Substitutions in an antibody Fv directed at a Reyranella protein

The starting design is an antibody Fv set against a nucleotidyltransferase domain-containing protein from Reyranella sp., or possibly one domain of it. All complexes here are computer models, and the binding outcomes are predictions drawn from them, not measurements.

Target: MINMSVRQSDVLDRMVARVVSAMAPEAIYLFGSRARGDANADSDYDLLVIVSDNAPPELRSLSVTADIPRDPGISLDIVPCRRSVFERRRNDIGTLSYLATHEGHLVYGQ

Starting design: VH: EVQLVESGGGLVQPGRSLRLSCAASGFTISDSPMHWVRQAPGKGLEWVSGIYAYTSLTGYADSVKGRFTISRDNAKNSLYLQMNSLRAEDTALYYCAKELITVRVGPLELLVWGQGTMVTVSS VL: DIQMTQSPSSVSASVGDRVTITCRATQGIYNRLAWYQQKPGKAPKLLIYAASNLQSGVPSRFSGSGSGTDFTLTISSLQPEDFATYYCQQLYDYHLTFGGGTKVEIK

Backbone model:
């Protein structure tokens, strides 16, 4: 039996390092099924990527997030979010910031 | 082994242009944020410019914005700094630096440096 | 930008002395701070990363502490090879900034 937690940790660490290299974020949260523990091998990695309010707006663009390399066969969803928006919405039910805060895991930064 | 070798420095007159190069080995240059950092003789370290991994997004210190352009050539695994409208205060040893980023044992964020190339801007 | 204020600008010390260098950021940077040693004609050498983690191959007489805005580099017993200039650097913001440096000189 393959230990899915160990393999996911290696893949996750690699993807987080690429996101950090591309976006210089303040923090990254893993959310979605992989954060809840109900993921299968085909599940997306869902990352909420918190960037400084002063960061170039281009860091939140599809051209940046699409250019970050994925491992073969890995589906990675990158959702950028300004720090102020994240802090405002993290207790607002129905938002991704709420989901990341209450079901997610902080995997980089603070 | 990661190595960074800067070149293209020299003596130039104010108002002229110069292009610095940094040849990288031991890693793929597009996979890391890259920076230029300078040090005027007898002075401290000053960040000049950076380029993000994977994309063409860049950043510049206010003192050089509009005059300097950072770029990389992935086929040559090299970083460049195009310096236009040079001023005496641009005189410095220019270092190429690589960010090393990993999260496996906790975040490791640091710079790996080249040896520098000297730029002297003088009449 | 995040400004880094480093003090003292220089210190005269003898072999065996305890040397303390401080660095203050204009805003919180968590533990995202590095310390470098630079000798004349050489590139900066990393000593401490993430405020307190000793880089491989660096003698244990070097230590770092602090978080938030206030950081300290300590050399517990100064050795002849430690006479150099030391810099702090924040890695919180992409627009990197350095402290002004501290020159450690022979008394």
């Amino acid at each position: 039996m393959i230990n899915m937690s160990v393999r996911q940790s290696d893949v996750l660490d690699r993807m987080v390092a690429r996101v950090v290299s591309a976006m210089a974020p303040e923090a990254i949260y893993l959310f979605g099924s992989r954060a809840r523990g109900d993921a299968n091998a085909d599940s997306d990695y869902d990352l909420l990527v918190i960037v400084s309010d002063n960061a170039p707006p281009e860091l939140r663009s599809l051209s940046v997030t699409a250019d970050i390399p994925r491992d073969p066969g890995i589906s990675l969803d990158i959702v950028p979010c300004r720090r102020s928006v994240f802090e405002r919405r993290r207790n607002d039910i129905g938002t991704l910031s709420y989901l990341a805060t209450h079901e997610g895991h902080l995997v980089y930064g603070q | 082994e990661v190595q960074l070798v800067e070149s293209g420095g020299g003596l130039v007159q104010p108002g002229r242009s110069l292009r610095l190069s940094c040849a990288a080995s031991g890693f793929t240059i597009s996979d890391s944020p890259m920076h230029w950092v300078r040090q005027a003789p007898g002075k401290g370290l000053e960040w000049v410019s950076g380029i993000y991994a994977y994309t063409s997004l860049t950043g510049y210190a206010d003192s050089v914005k509009g005059r300097f352009t950072i770029s990389r050539d992935n086929a040559k695994n090299s970083l460049y700094l195009q310096m236009n409208s040079l001023r005496a205060e641009d005189t410095a040893l220019y270092y190429c630096a690589k960010e090393l980023i990993t999260v496996r044992v906790g975040p490791l964020e640091l710079l790996v440096w080249g040896q520098g190339t000297m730029v002297t801007v003088s009449s | 930008d995040i400004q880094m204020t480093q003090s003292p600008s220089s210190v005269s010390a003898s072999v065996g002395d305890r040397v303390t260098i401080t660095c203050r950021a204009t805003q919180g940077i968590y533990n995202r701070l590095a310390w470098y040693q630079q000798k004349p004609g050489k590139a900066p050498k990393l000593l401490i990363y993430a405020a307190s983690n000793l880089q491989s191959g660096v003698p244990s007489r070097f230590s770092g502490s602090g978080s938030g805005t206030d950081f300290t580099l300590t050399i517990s017993s100064l050795q002849p090879e430690d006479f150099a200039t030391y810099y702090c650097q924040q890695l919180y913001d992409y627009h990197l900034t350095f402290g002004g440096g501290t020159k450690v000189e022979i008394k």

Heavy- and light-chain residues carry the prefixes H: and L:, target residues carry none, and numbering is sequential along each chain.

The heavy chain straddles the target helix that includes D13 through M23. CDR-H3 lies along it, while CDR-H2 covers its end and reaches across to L59, V64 and P69. The light chain meets A24, E26, Y108 and Q110. Each trial modifies the current lead, the best design so far, and is compared with it.

Trial 1. The substitution H:Y52→L replaces a CDR-H2 tyrosine that rests against A22, M23 and L59. When introduced into this binder, it is predicted to improve binding, and the variant becomes the current lead. Leucine keeps the contact with A22, and L:R32 gains a hydrogen bond to the P25 backbone. A compact aliphatic side chain probably fits this nonpolar helix end more easily than an aromatic ring.

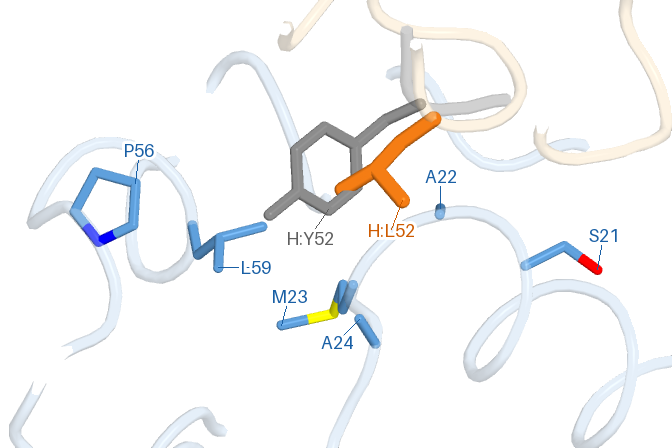
H:Y52→L beside A22, M23 and L59, with the old side chain in gray, the new one in orange and target residues in blue. These views use one predicted model apiece and draw its polar contacts as dashes; some don't hold up in repeat predictions, and the text doesn't count them.

Trial 2. In H:P33→S/L:N31→P/L:R32→H, the original proline lies against S21, the asparagine grazes Q110, and the arginine touches Y108 while hydrogen-bonding to the backbone of P25 and E26. Predicted affinity is severely compromised. H:S33 bonds to the S21 backbone, L:P31 meets G109 and Q110, and L:H32 bonds to Y108 and the E26 backbone. The new bonds apparently fail to offset other changes, including lost contact between H:I101 and S21, but no single substitution can be blamed.

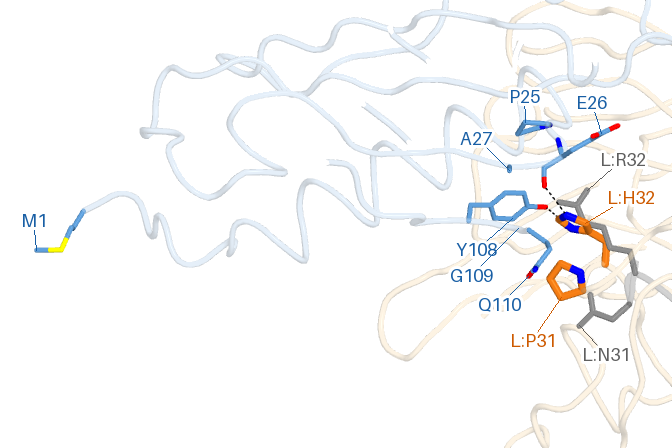
L:R32→H and L:N31→P near P25, E26, Y108 and Q110.

Trial 3. L:Q27→T/L:R32→A/L:Y92→R changes a glutamine with no stable target contact, the same arginine, and a tyrosine that touches and hydrogen-bonds to E26. Given these substitutions, the binder is predicted to bind far worse. Modeling yields no reliable placement on the target. Disturbing both partners of E26 together is a plausible cause, though their effects cannot be separated.

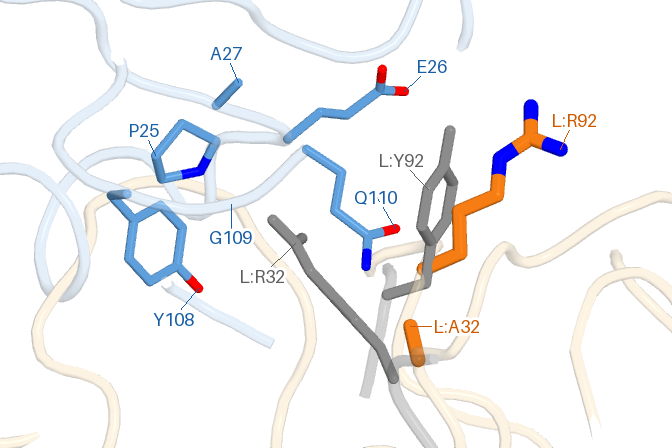
L:R32→A and L:Y92→R near P25, E26 and Y108, with the variant overlaid on the lead's pose.

Trial 4. H:I101→L exchanges a CDR-H3 isoleucine, seated against V20 and S21, for its isomer. This is predicted to impair binding severely. Leucine contacts A17 instead, the binder shifts, and H:Y54 leaves A22 while H:E109 leaves Y108. Because the two side chains differ mainly in where they branch, the helix face seems to demand a particular shape as well as hydrophobicity.

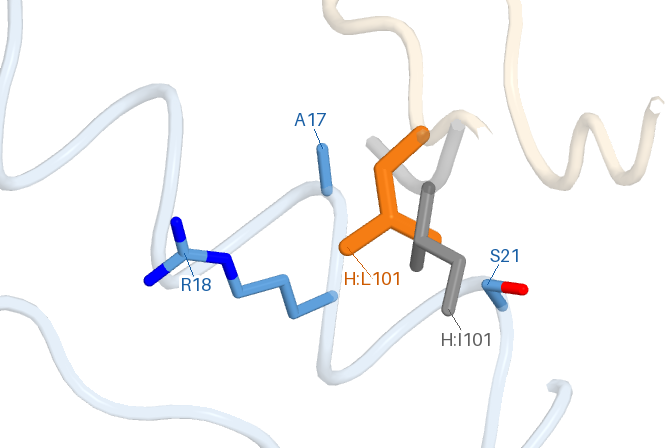
H:I101→L near A17, R18 and S21, with the earlier binder overlaid on the variant's pose.

Trial 5. H:L52→W puts the largest aromatic side chain in place of the leucine touching A22. Computed affinity is compromised. Tryptophan only brushes S21, A22 and A24. H:Y54 loses A22, although L:Y94 gains contact with A55 and a bond to the M23 backbone. As with tyrosine, the ring is probably too bulky to settle here.

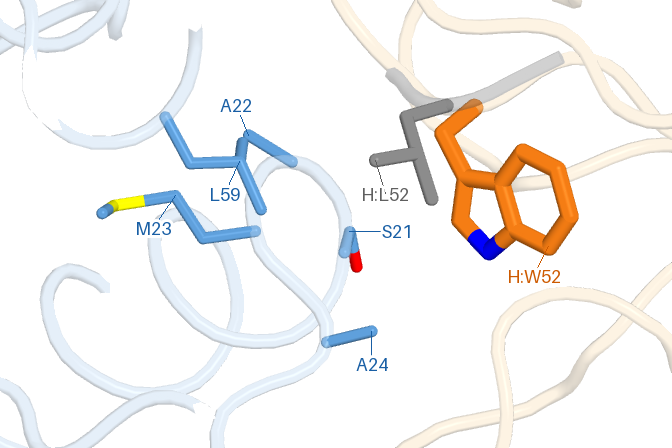
H:L52→W beside S21, A22 and A24.

Trial 6. L:R32→H, now on its own, replaces the arginine that spans Y108 and the backbone of P25 and E26. The binder is expected to bind far worse, and no dependable complex emerges. Histidine is shorter and mostly uncharged, so arginine's reach or charge probably matters. This substitution could by itself account for the decline in trial 2.

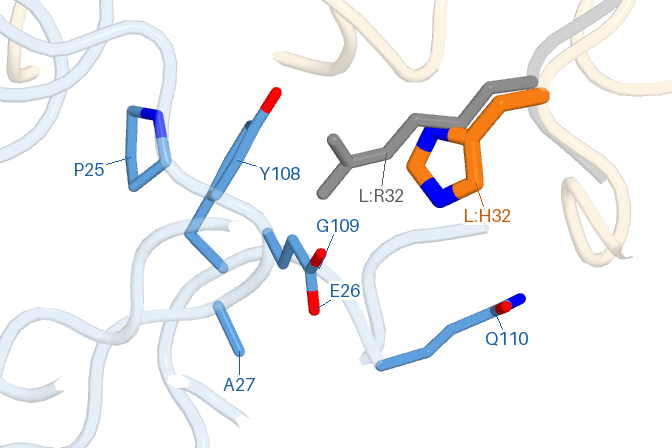
L:R32→H near P25, E26 and Y108, with the variant overlaid on the lead's pose.

Trial 7. H:P107→A alters a CDR-H3 proline that has no consistent contact with the target. It has essentially no predicted effect on binding and is not retained. Alanine skims Y108, while H:E109 loses its hold on Y108 and L:Y94 leaves A24. Neither these contacts nor the proline ring appears indispensable.

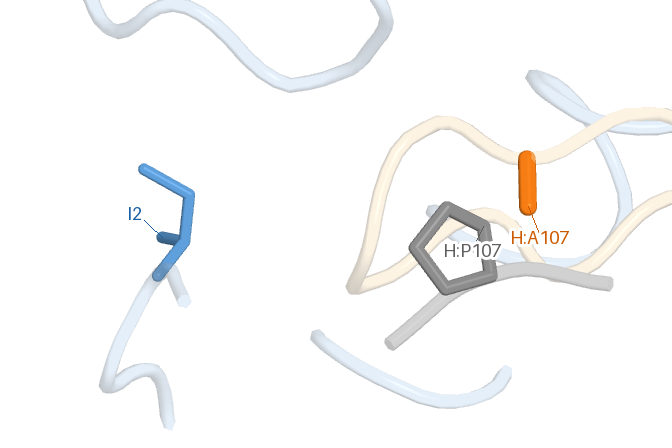
H:P107→A with target residue I2.

Trial 8. H:P107→I/H:E109→D/L:Y92→F changes that proline, the glutamate bonded to Y108 and the tyrosine bonded to E26. Modeled affinity falls steeply, and the binder's position becomes uncertain. Aspartate shortens the acid's reach, phenylalanine lacks the hydroxyl, and isoleucine adds bulk to the loop. Any of these might contribute.

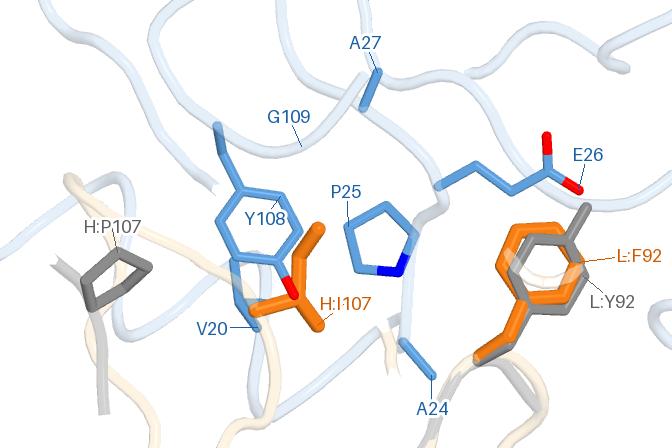
L:Y92→F and H:P107→I near V20, E26 and Y108, with the variant overlaid on the lead's pose.

Trial 9. H:I101→V trims one carbon from the isoleucine against V20 and S21. With valine, the binder is expected to bind much worse. V20 stays in contact but S21 does not, the binder moves, and H:Y54 again leaves A22. Taken with trial 4, this suggests that both the length and the branching of isoleucine help to hold the Fv in register.

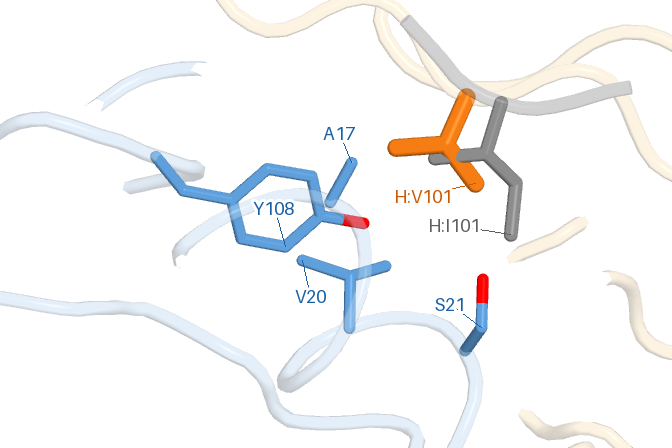
H:I101→V beside A17, V20 and S21.

Trial 10. H:L52→T replaces the leucine at A22 with a smaller, polar residue. It is predicted to impair binding greatly, and the model finds no convincing arrangement of the partners. Shrinking this side chain is evidently not always helpful: threonine may be too short, and its hydroxyl poorly suited to nonpolar surroundings.

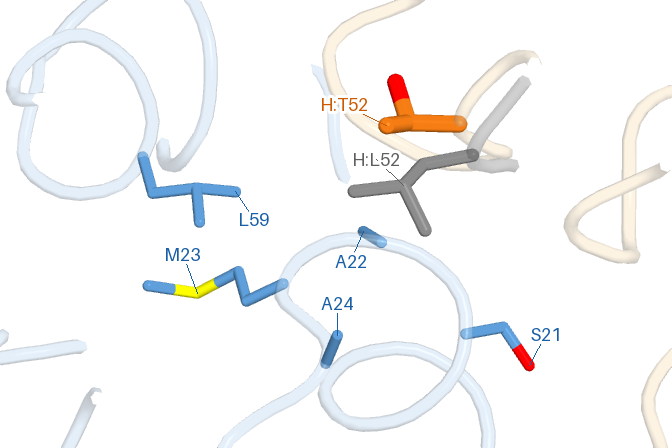
H:L52→T near A22, M23 and L59, with the variant overlaid on the lead's pose.

Trial 11. H:L57→V shortens a CDR-H2 leucine that touches E58, L59 and V64. Predicted affinity is improved, and this variant becomes the current lead. Valine confines itself to L59, while H:L52 gains contact with A24. The smaller side chain may let the loop sit more snugly over the helix end.

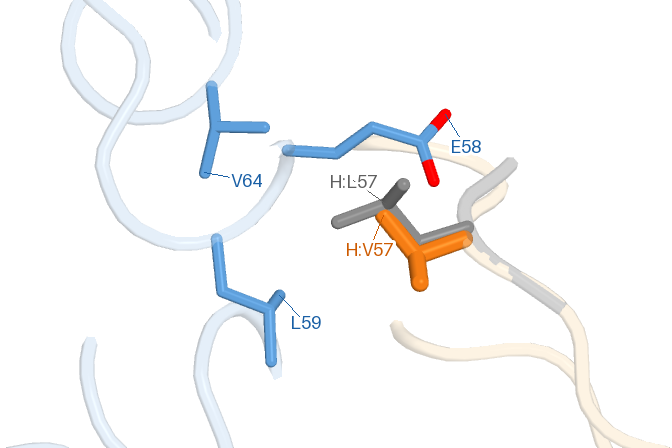
H:L57→V beside E58, L59 and V64.

Trial 12. H:A53→L enlarges an alanine that lies against S21 and shares a backbone-to-backbone hydrogen bond with it. The resulting binder is expected to bind far worse, and it cannot be placed with confidence. A bond between backbones requires close approach, which probably leaves no room for leucine.

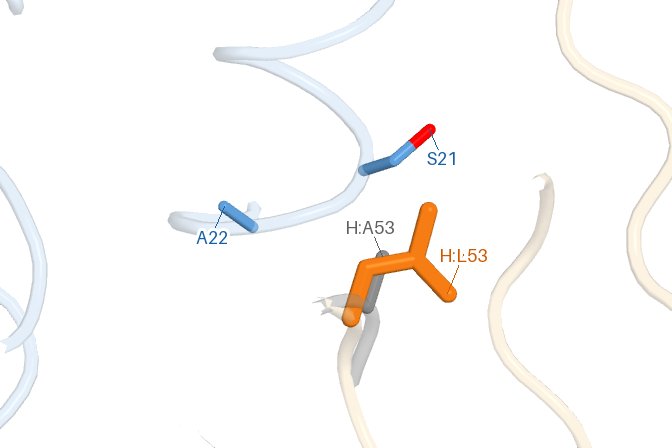
H:A53→L beside S21 and A22.

Trial 13. H:L52→G removes a side chain that, in the current lead, contacts A22, M23, A24 and L59. The model predicts severely impaired binding. Glycine makes only a glancing contact with S21. L:Y94 reaches L59, but H:V103, H:E109 and L:R32 all lose interactions with Y108. Leucine thus seems to fill a space that glycine and threonine underfill and aromatic rings crowd.

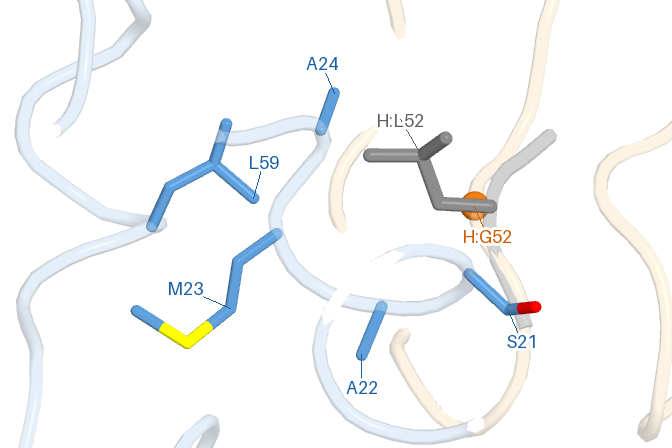
H:L52→G near S21, A22, A24 and L59.

Trial 14. H:T55→P replaces a CDR-H2 threonine resting on V64. Affinity is predicted to be compromised. Proline touches both V64 and D67, and L:N31 gains a bond to Q110, but L:R32 loses its bond to Y108. The contacts give no clear explanation, although proline's rigid ring and lack of an amide hydrogen may suit this loop poorly.

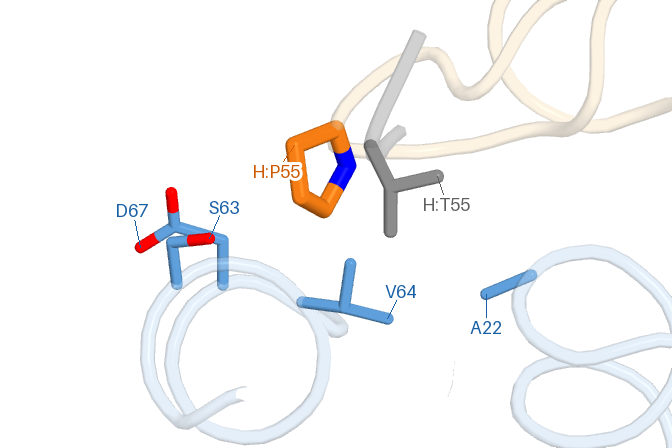
H:T55→P beside S63, V64 and D67.

Trial 15. H:T55→V/H:S56→G/L:Y92→L changes the threonine on V64, an adjacent serine with no lasting target contact, and the tyrosine bonded to E26. Given this set, the binder is predicted to bind better, and all three substitutions pass into the current lead. H:V55 touches V64 and D67, and its backbone hydrogen-bonds to D67. H:G56 stays clear of the target, and L:L92 rests against E26 without a hydrogen bond. L:N31 gains a bond to Q110 as L:R32 loses its bond to P25. Valine may suit the nonpolar V64 and glycine may ease the turn, but the gain can be assigned only to the set.

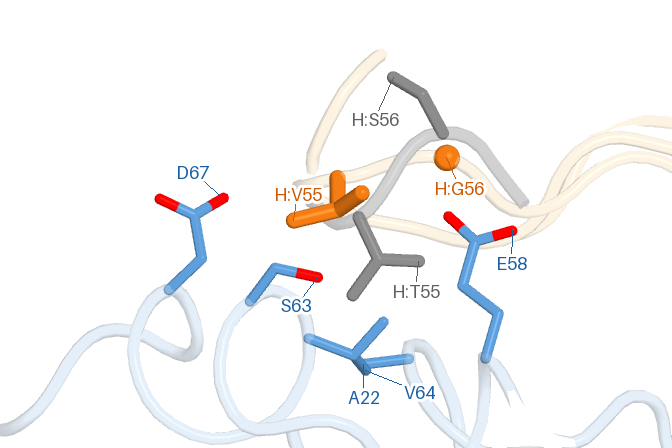
H:T55→V and H:S56→G near S63, V64 and D67.

Trial 16. H:V57→A/L:Y30→W/L:L92→I alters the residues touching L59, Q110 and E26, respectively. Together these substitutions are predicted to impair binding, so they are dropped. Tryptophan touches E26 and hydrogen-bonds to Q110, but alanine trades L59 for E58, and isoleucine makes no steady contact. L:R32 regains its bond to P25, while both it and H:E109 lose their bonds to Y108. The losses plausibly outweigh the gains, though no substitution is isolated.

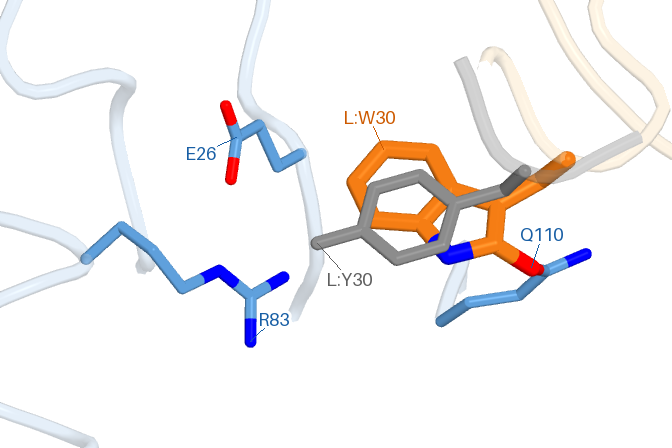
L:Y30→W beside E26, R83 and Q110.

Trial 17. L:L92→K puts a positive charge in place of the leucine lying against E26. Predicted affinity is essentially unaltered, and leucine is kept. Lysine forms a salt bridge with E26, and L:R32 recovers its bond to the P25 backbone. The cost of drawing the charged groups away from water may cancel what their pairing provides.

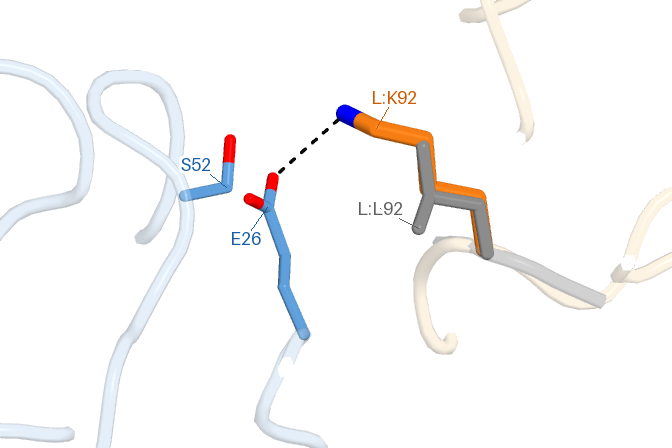
L:L92→K with E26 and S52.

The best design overall is that of trial 15. It carries H:Y52→L/H:T55→V/H:S56→G/H:L57→V/L:Y92→L, has a confidently modeled interface, and is predicted to bind far better than the starting design.

Final design: VH: EVQLVESGGGLVQPGRSLRLSCAASGFTISDSPMHWVRQAPGKGLEWVSGILAYVGVTGYADSVKGRFTISRDNAKNSLYLQMNSLRAEDTALYYCAKELITVRVGPLELLVWGQGTMVTVSS VL: DIQMTQSPSSVSASVGDRVTITCRATQGIYNRLAWYQQKPGKAPKLLIYAASNLQSGVPSRFSGSGSGTDFTLTISSLQPEDFATYYCQQLLDYHLTFGGGTKVEIK

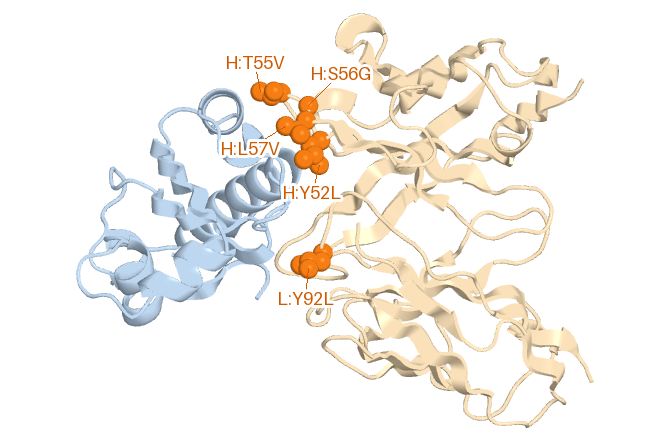
The final complex, with the target in pale blue, the binder in pale orange and the side chains that differ from the start as orange spheres.

For this target, the predictions favor a close nonpolar fit around the helix end from V20 to A24 and the neighboring L59. That means isoleucine at H:101 against V20 and S21, a small residue at H:53 where the backbones meet, leucine at H:52, and valine at H:57. Valine at H:55 with glycine at H:56 is favored as part of a combination. H:Y54 against R18, A22, I68 and P69, H:V103 against D13 and V16, and the salt bridge from H:R104 to D13 also belong to the final interface, although they are never varied.

On the light chain, the predictions favor arginine at L:32, near E26 and Y108, and accept either leucine or lysine at L:92. They argue against aromatic, tiny or small polar residues at H:52, bulk at H:53, proline at H:55, histidine at L:32, and even conservative replacement of H:I101. Extra hydrogen bonds or a new salt bridge do not by themselves raise predicted affinity; side chains of the appropriate size and shape appear to matter more.